The target is the glutathione transferase GstA from the Pseudomonas syringae group.

Target sequence: MKLYYSPGSCSLGAHIVLHEAGVAHELVKVNLRQHTLESGEDYYAINPKGAVPALGLDDGAVLTEGAAVLQYLGDHFVPALVPANGTLARARLQEILNYLAAEYHKAWTPLFYLAKGADATDAQRPVIAKQTYLNGLLADGRDYLLGNDFSVADTYLFAVTRWSVNFGISLEALPALQAFMARVEARPSVKAVLKAEGLPELFNKA

Starting binder sequence: GRRRFSPEDEEFEAYLNFFLSFFGYDLEEVKRRDKDKGYDDSMLREMAALLARYYQSDDPKDRKEAKDELLDLLEELYQ

Backbone model:
């Protein structure tokens, strides 16, 4: 089984779930600027959408879209990280995954495409509004998005929220979200994945 | 805790990699191009100073300037 990833992209969430599951996997790094593998092979031949994550299955199928990949990995390899199919609890997972994919992740797009030298303030505002909502969800003493148990949704929230550091968006005014980021980063699986991707820990400083 | 970076630090490479991932650059390719141009780590040292400003400055204008200078160095490296 292969994970097609780019360091620090939203594929980080799928990588964390693979490590939580302890399932054997190969990491295949994608250059998202050139749409090539390290070997020089054309990534569009693997995923025509050119995005990560993509999950290469042993039978040759390729599953794409982060929220679908996360649920597949949970269901097949680490059931503790997903509620059972056909329950309200699973629908609540899908509700937050759809929000993360369609609203929160999408809100970042203008920041990634800002012209060099452009002021980012207007583009940051929608992201901060989404983070304010997410902070409110986490503010009732829960450890994670669905309650006190870690789920695949938390890996997606973590992966995307790390981008705040690269766009000058402070989490100081959002203490529940900031504490969530530190809590997820403290997990052994997350520390291992950050090291494997060559990335820094950002929220558990000495 | 404010961080100081040098090109020899493992932590510098992690933060550089984190920065590069947003702009579509590859860390190993950046390192190869620096070596191929014979910069003898001078460009990586300049990037280290800019990364410290980008991640640690309290002034949004200073952070934006550091980002723009980093992107300028990357454009130069890829010429």
């Amino acid at each position: 089984m292969k994970l097609y990833y780019s360091p620090g992209s939203c594929s980080l969430g799928a990588h964390i779930v693979l490590h939580e599951a302890g399932v054997a996997h190969e990491l295949v790094k994608v250059n998202l600027r050139q749409h090539t593998l390290e070997s020089g092979e054309d990534y569009y031949a693997i995923n025509p959408k050119g995005a990560v994550p993509a999950l290469g299955l042993d039978d040759g199928a390729v599953l794409t879209e982060g929220a679908a990949v996360l649920q597949y990995l949970g269901d097949h390899f680490v059931p503790a990280l997903v509620p059972a199919n056909g329950t309200l609890a699973r629908a609540r997972l899908q509700e937050i995954l759809n929000y993360l994919a369609a609203e929160y992740h999408k809100a970042w797009t203008p920041l990634f495409y800002l012209a060099k030298g452009a002021d980012a303030t207007d583009a940051q505002r929608p992201v901060i509004a989404k983070q304010t909502y997410l902070n409110g969800l986490l503010a009732d003493g829960r450890d994670y998005l669905l309650g006190n148990d870690f789920s695949v949704a938390d890996t997606y929230l973590f992966a995307v929220t790390r981008w705040s550091v690269n766009f000058g968006i402070s989490l100081e005014a959002l203490p529940a979200l900031q504490a969530f980021m530190a809590r997820v980063e403290a997990r052994p699986s997350v520390k291992a994945v950050l090291k494997a991707e060559g990335l820094p820990e950002l929220f558990n400083k000495a | 805790g404010r961080r100081r970076f040098s090109p020899e630090d493992e932590e510098f490479e992690a933060y550089l990699n984190f920065f590069l991932s947003f702009f579509g650059y590859d860390l190993e390719e950046v390192k190869r191009r620096d070596k191929d141009k014979g910069y003898d780590d001078s460009m990586l040292r300049e990037m280290a100073a800019l990364l410290a400003r980008y991640y640690q400055s309290d002034d949004p204008k200073d952070r934006k300037e550091a980002k723009d200078e980093l992107l300028d160095l990357l454009e130069e490296l890829y010429q």

All structures and binding outcomes described here come from computation, and none has been measured.

The first trial changes the binder's phenylalanine 5 to tyrosine and lysine 64 to glutamine. Phe5 lies in a loop with no lasting target contact, while Lys64, in helix 4, rests against target Gly117 and Ala118 and hydrogen-bonds to the Gly117 backbone. The variant is level by the score, so the starting design remains the template for further edits. Tyr5 also stays clear of the target, and Gln64 only grazes its loop, suggesting that the lysine's hydrogen bond is dispensable here.

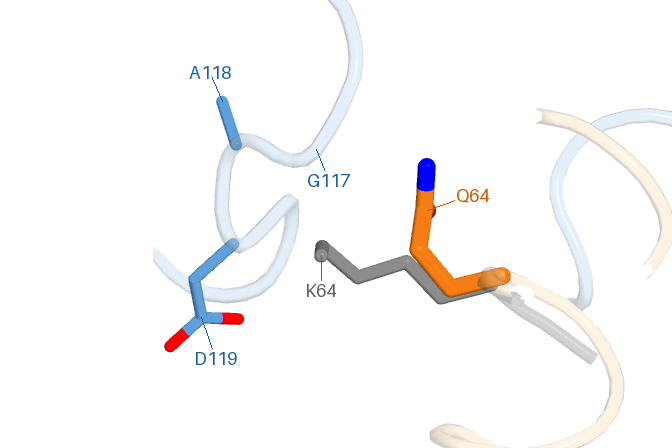
Lysine 64 to glutamine beside target Gly117, Ala118 and Asp119, with the old side chain gray, the new one orange and target residues blue. Dashes in these pictures mark polar contacts in a single prediction; the text counts only contacts that most of the models share.

The second trial changes glutamate 75 to aspartate, shortening a helix 4 side chain that forms a salt bridge with target Lys116. There is no appreciable predicted change, and the template stays. Asp75 hardly reaches the lysine, but binder Asp72 still pairs with it, which may make the missing bridge expendable.

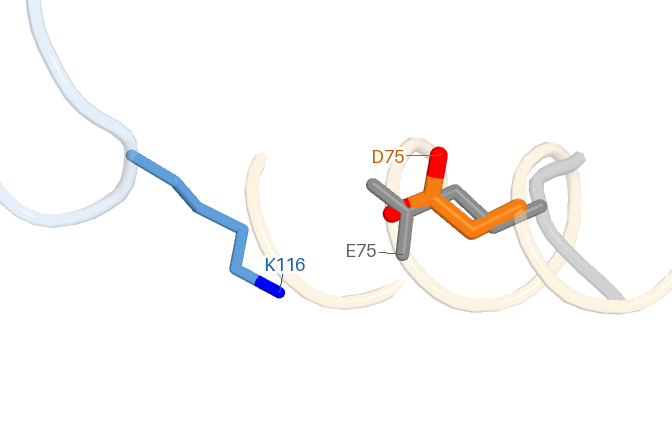
Glutamate 75 to aspartate, with target Lys116.

Next come tyrosine 55 to tryptophan and aspartate 72 to glutamine. Tyr55, in helix 3, lies against target Val165 and Asn166 and hydrogen-bonds to the latter, while Asp72 pairs with target Lys116. The modelled interface deteriorates sharply. Trp55 keeps the packing without the hydrogen bond, Gln72 loses touch with the target, and binder Phe18 gives up its contact with Val165 and its backbone hydrogen bond to Asn166. Removing either the hydroxyl or the charge could be responsible.

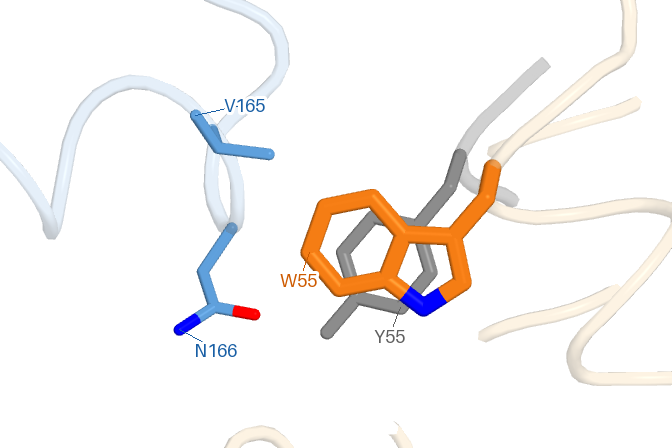
Tyrosine 55 to tryptophan, with target Val165 and Asn166.

The fourth trial combines arginine 3 to lysine, in a loop with no stable target contact, and leucine 71 to phenylalanine, where the helix 4 leucine leans on target Lys116. The score is essentially unmoved, and neither edit is kept. Neither new side chain engages the target, although binder Phe23 gains contact with target Phe167. The leucine's packing appears to contribute little, or else is compensated.

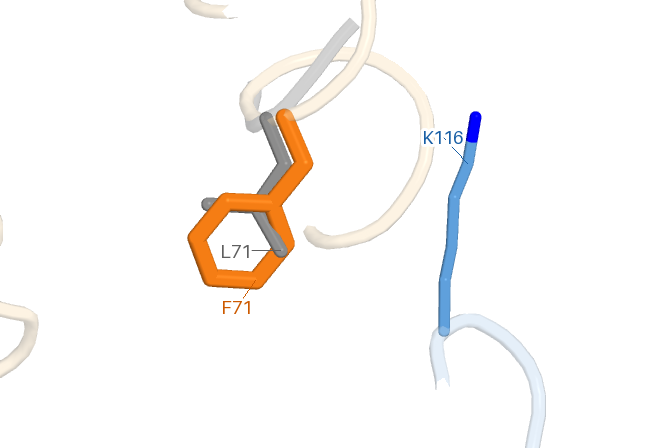
Leucine 71 to phenylalanine, with target Lys116.

The fifth trial changes phenylalanine 19 to methionine and aspartate 68 to lysine. Phe19, in helix 1, just brushes target Asn166, whereas Asp68, in helix 4, touches target Lys116 and hydrogen-bonds to the Gly117 backbone. A large predicted loss follows. Met19 remains peripheral, and Lys68 still touches Lys116 but lacks the hydrogen bond. Placing a positive charge beside the target's lysine is a plausible cause, though an effect of Met19 on the binder's own packing cannot be excluded.

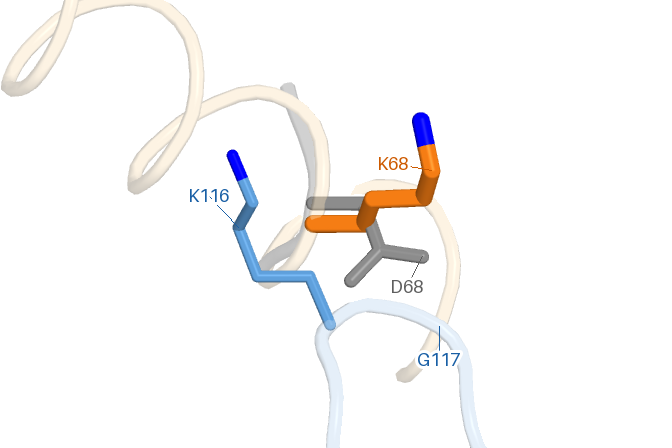
Aspartate 68 to lysine, with target Lys116 and Gly117.

In the sixth trial, tyrosine 55 to asparagine accompanies glutamate 75 to phenylalanine. The original residues contact target Val165 and Asn166, and target Lys116, respectively. This variant is far inferior by the score. Asn55 scarcely reaches Val165, Phe75 makes no lasting contact, and binder Phe18 again loses its Val165 packing and its hydrogen bond to Asn166. Since the salt bridge at 75 was expendable earlier, suspicion falls mainly on the loss of the tyrosine, whose length and hydroxyl seem suited to this site.

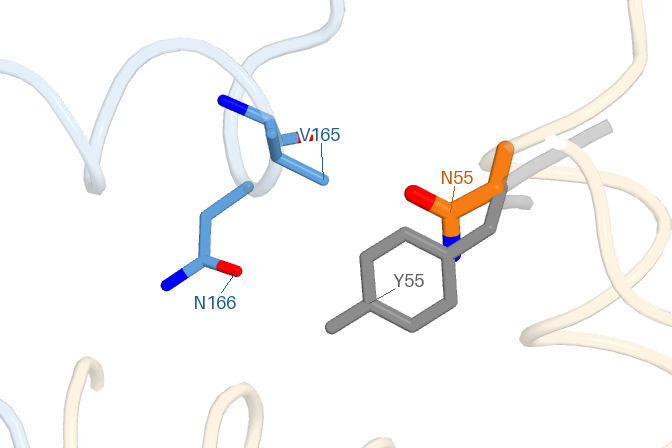
Tyrosine 55 to asparagine, with target Val165 and Asn166.

The seventh trial makes one edit, asparagine 17 to phenylalanine. From helix 1, Asn17 hydrogen-bonds to the backbone of target Glu197 and Gly198. The predicted loss is severe, and the binder can no longer be placed on the target with confidence. A bulky ring cannot donate hydrogen bonds to backbone carbonyls as an amide does, which probably explains the result.

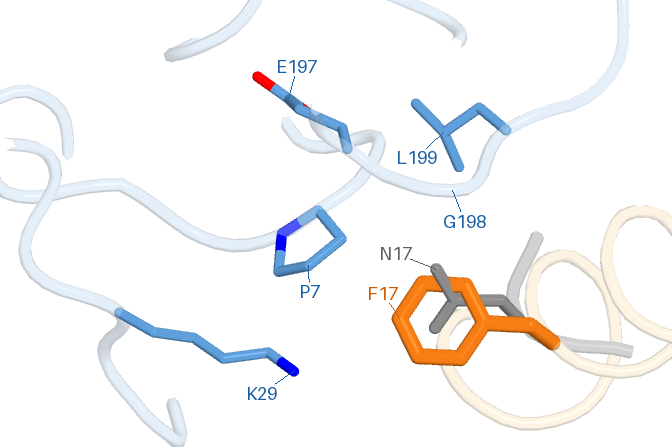
Asparagine 17 to phenylalanine, with target Pro7, Lys29, Glu197, Gly198 and Leu199.

The eighth trial pairs phenylalanine 18 to isoleucine with glycine 24 to leucine. Phe18, in helix 1, nestles among target Arg162, Val165, Asn166, Leu199, Pro200 and Leu202, and loop residue Gly24 skims target Asn31 and Arg33. The modelled interface deteriorates greatly, leaving no reliable binding arrangement. A shorter, branched isoleucine may fill the ring's pocket poorly, but leucine could also strain a turn that relies on glycine's flexibility.

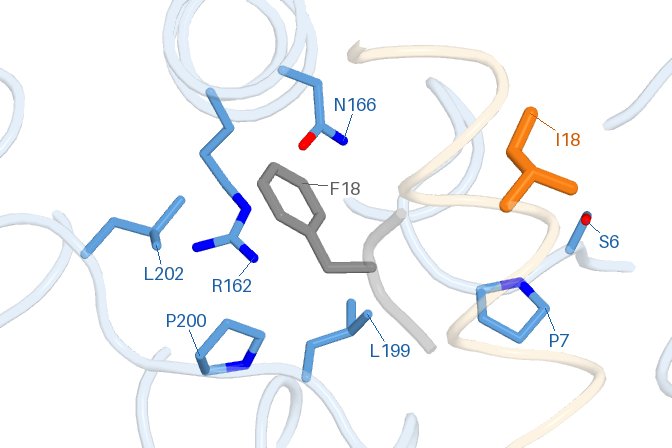
Phenylalanine 18 to isoleucine, overlaid on the template's pose, with target residues including Arg162, Asn166, Leu199, Pro200 and Leu202.

The ninth trial introduces asparagine 17 to glutamate and aspartate 72 to glutamate, at the residues that bond to the backbone of target Glu197 and Gly198 and to target Lys116, respectively. The pair is markedly inferior by the score, and the binder's placement becomes uncertain. Glutamate keeps the charge at 72, so position 17 is the likelier cause. Like phenylalanine, a charged glutamate offers no side-chain donor, and it may also repel Glu197.

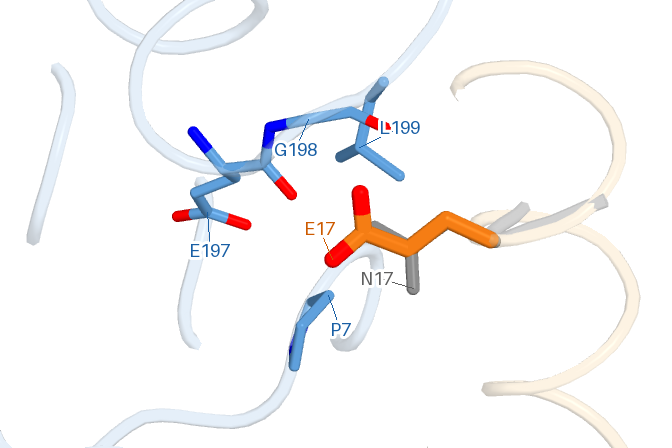
Asparagine 17 to glutamate, overlaid on the template's pose, with target Pro7, Glu197, Gly198 and Leu199.

The tenth trial changes phenylalanine 22 to methionine and leucine 71 to glutamate. Phe22, in helix 1, sits against target Phe112, Trp163, Asn166 and Phe167, and Leu71 against target Lys116. The modelled interface improves, and this variant becomes the template. Both new residues keep their predecessors' partners. Flexible methionine may settle more easily into the aromatic patch, and glutamate complements the lysine's charge, although no salt bridge appears. The two contributions cannot be separated.

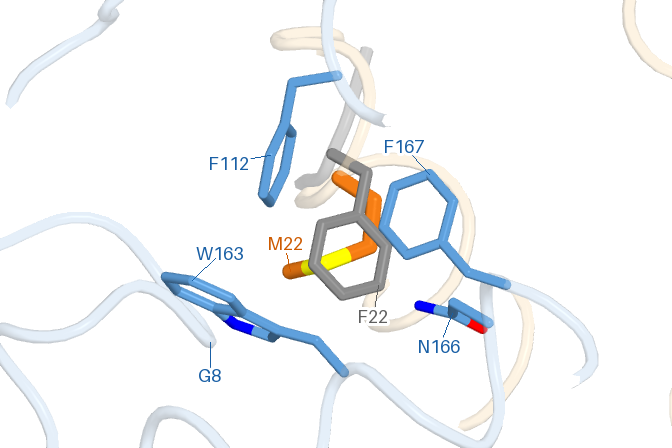
Phenylalanine 22 to methionine, with target Gly8, Phe112, Trp163, Asn166 and Phe167.

The eleventh trial combines aspartate 26 to isoleucine with glutamate 75 to aspartate. Asp26, in the loop after helix 1, forms a salt bridge with target Lys29, as Glu75 does with target Lys116. The result is a heavy predicted loss, with no dependable model of the complex. Aspartate at 75 was tolerated in the starting design, which points toward Ile26, a residue that cannot pair with lysine and may distort the loop.

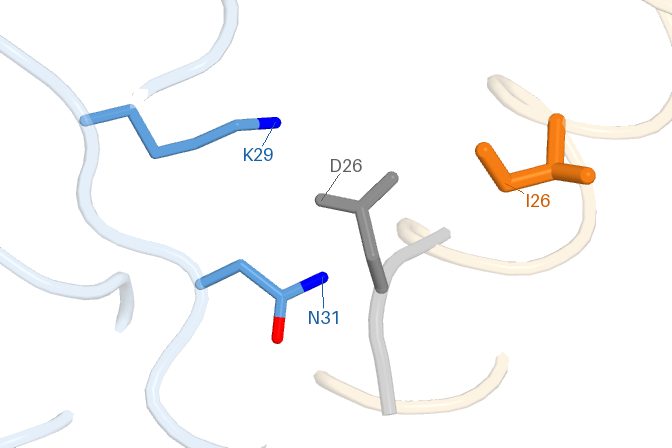
Aspartate 26 to isoleucine, overlaid on the template's pose, with target Lys29 and Asn31.

The twelfth trial changes glutamate 13 to glutamine and glutamine 56 to glutamate. Glu13, in helix 1, only grazes target Gly198, and Gln56, in helix 3, has no persistent target contact. The variant is superior by the score, and both edits enter the template. The new residues remain just as peripheral, while binder Phe23 gains a backbone hydrogen bond to target Arg33 and binder Phe18 loses contact with target Leu199. These contacts do not clearly explain the gain.

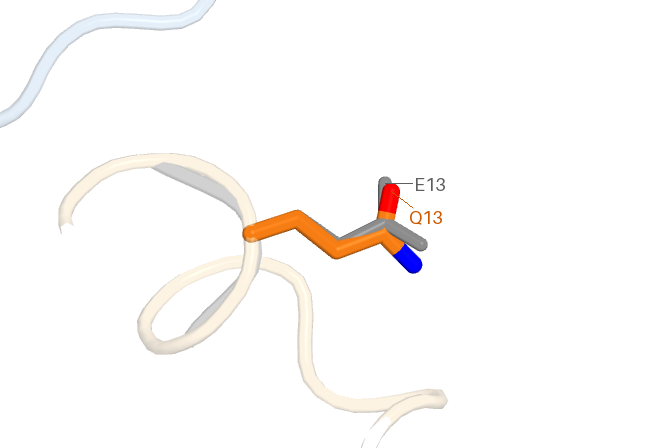
Glutamate 13 to glutamine, with no target residue near enough to be drawn.

The thirteenth trial makes aspartate 26 to glutamate and glutamate 29 to proline. Binder Asp26 pairs with target Lys29, and binder Glu29, in helix 2, hydrogen-bonds to target Asn31. The modelled interface deteriorates drastically, and no convincing placement emerges. Proline removes the hydrogen-bonding side chain and may disturb the helix, while the longer acid at 26 may fit the loop poorly despite retaining its charge.

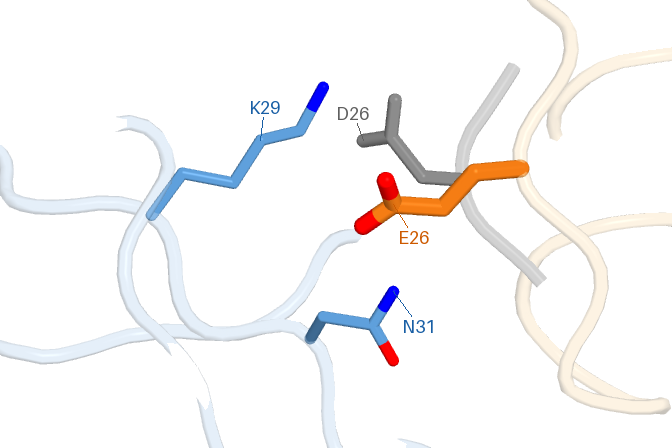
Aspartate 26 to glutamate, with target Lys29 and Asn31.

The fourteenth trial joins lysine 64 to alanine with glutamate 75 to glutamine, at the residues bonded to the target's Gly117 backbone and Lys116, respectively. This brings a predicted loss. Neither replacement holds on to the target, and binder Glu71 also slips away from Lys116. Each position tolerated a different substitution earlier, so weakening both ends of the helix 4 contact together may be what costs.

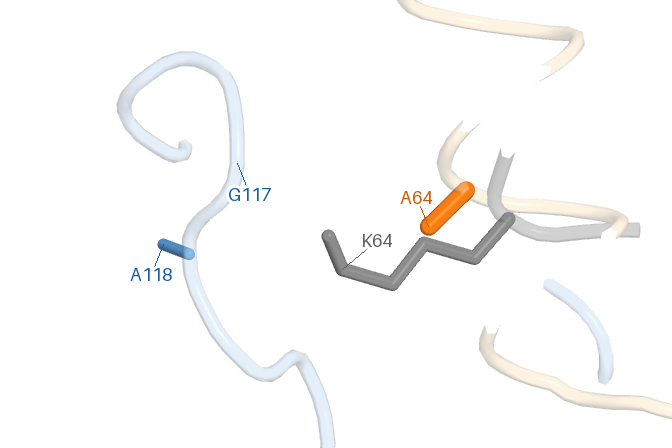
Lysine 64 to alanine, with target Gly117 and Ala118.

The fifteenth trial changes only lysine 31 to alanine, at a helix 2 position with no regular target contact. The variant is inferior by the score. Ala31 makes no contact either, yet binder Phe18 shifts toward target Gly8, Arg162 and Trp163, losing its contact with Leu202 and its hydrogen bond to Asn166. The bond from binder Phe23 to target Arg33 also disappears. The effect seems indirect, perhaps passing through the binder's fold.

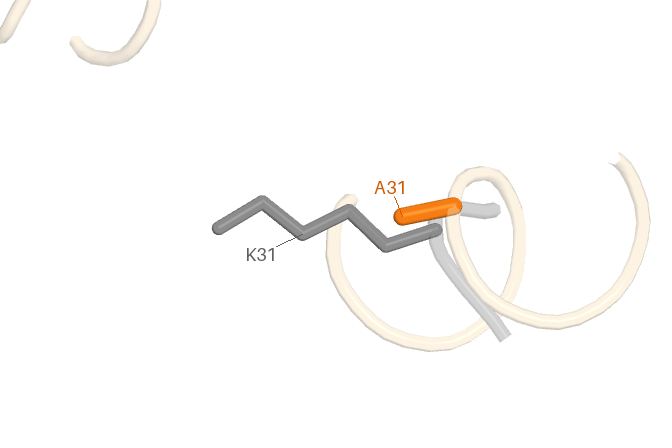
Lysine 31 to alanine, with no target residue close enough to show.

In the sixteenth trial, phenylalanine 18 to isoleucine is paired with lysine 64 to leucine. In this template Phe18 contacts target Val165, Asn166, Pro200 and Leu202, and Lys64 bonds to target Gly117. The predicted loss is large, and the binding arrangement is unresolved. Isoleucine at 18 has now given this result with two different companions, which suggests that the pocket needs the ring, though neither trial isolates the edit.

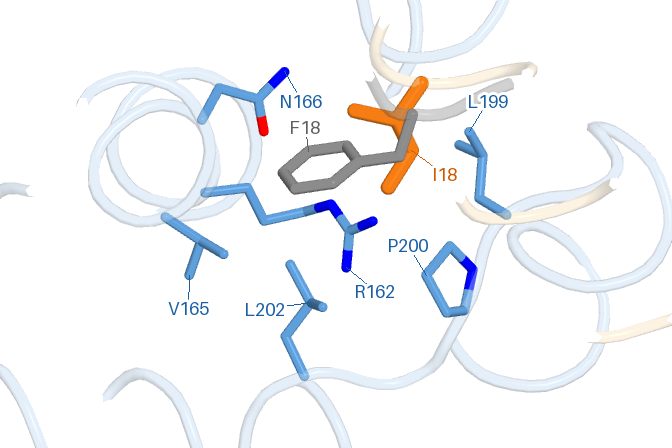
Phenylalanine 18 to isoleucine, with target Arg162, Val165, Asn166, Leu199, Pro200 and Leu202.

The seventeenth trial changes tyrosine 54 to phenylalanine, removing a helix 3 hydroxyl that hydrogen-bonds to the backbone of target Asn166. The edit yields a predicted gain and is carried into the template. Phe54 rests against Asn166 without that bond. Ring packing apparently suffices, and the hydrogen bond may not have repaid the cost of taking the hydroxyl out of water.

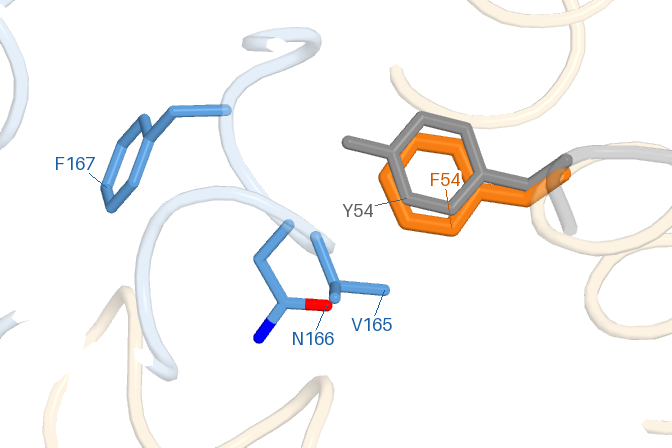
Tyrosine 54 to phenylalanine, with target Val165, Asn166 and Phe167.

The eighteenth trial changes glutamate 28 to aspartate in helix 2, where the glutamate makes only glancing contact with target Lys29. The score holds about steady, and the template is retained. Asp28 forms a salt bridge with Lys29 but also lies near target Glu38, so attraction and repulsion may cancel.

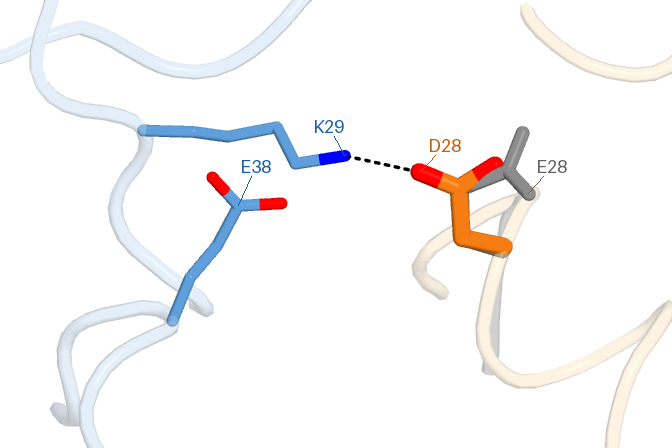
Glutamate 28 to aspartate, with target Lys29 and Glu38.

The best design overall is the template from the seventeenth trial, which carries Gln13, Met22, Phe54, Glu56 and Glu71. It is far superior to the starting design by the score, and its interface is predicted with confidence.

Final binder sequence: GRRRFSPEDEEFQAYLNFFLSMFGYDLEEVKRRDKDKGYDDSMLREMAALLARFYESDDPKDRKEAKDELEDLLEELYQ

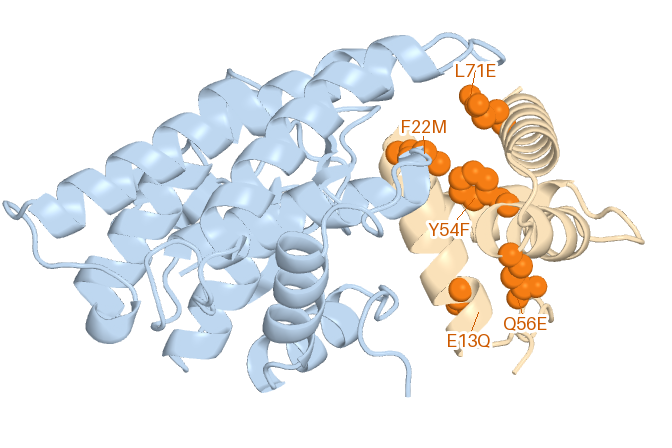
The final complex, with the target pale blue, the binder pale orange and side chains that differ from the start as orange spheres.

Against this target, the predictions favor an interface centered on helices 1 and 3. Binder position 17 suits a small hydrogen-bond donor, asparagine, facing the backbone of target Glu197 and Gly198. Position 18 appears to need phenylalanine among target Val165, Asn166, Pro200 and Leu202, with binder Ala14 and Tyr15 covering the adjoining surface around Pro200. Position 22 accepts methionine against target Asn166 and Phe167. The neighboring rings in helix 3 differ in their needs, with phenylalanine preferred at 54 and tyrosine, whose hydroxyl bonds to target Asn166, seemingly best kept at 55.

At the margins, the models favor acids facing the target's lysines, with Asp26 toward Lys29 and Asp68, Glu71, Asp72 and Glu75 around Lys116 and Gly117. They argue against a bulky or acidic residue at 17 and against removing Lys31, despite its lack of direct contact. On the less certain evidence of paired edits, they also disfavor isoleucine at 18, replacing Asp26 or Tyr55, proline at 29, a positive charge at 68, and giving up the contacts at 64 and 75 together.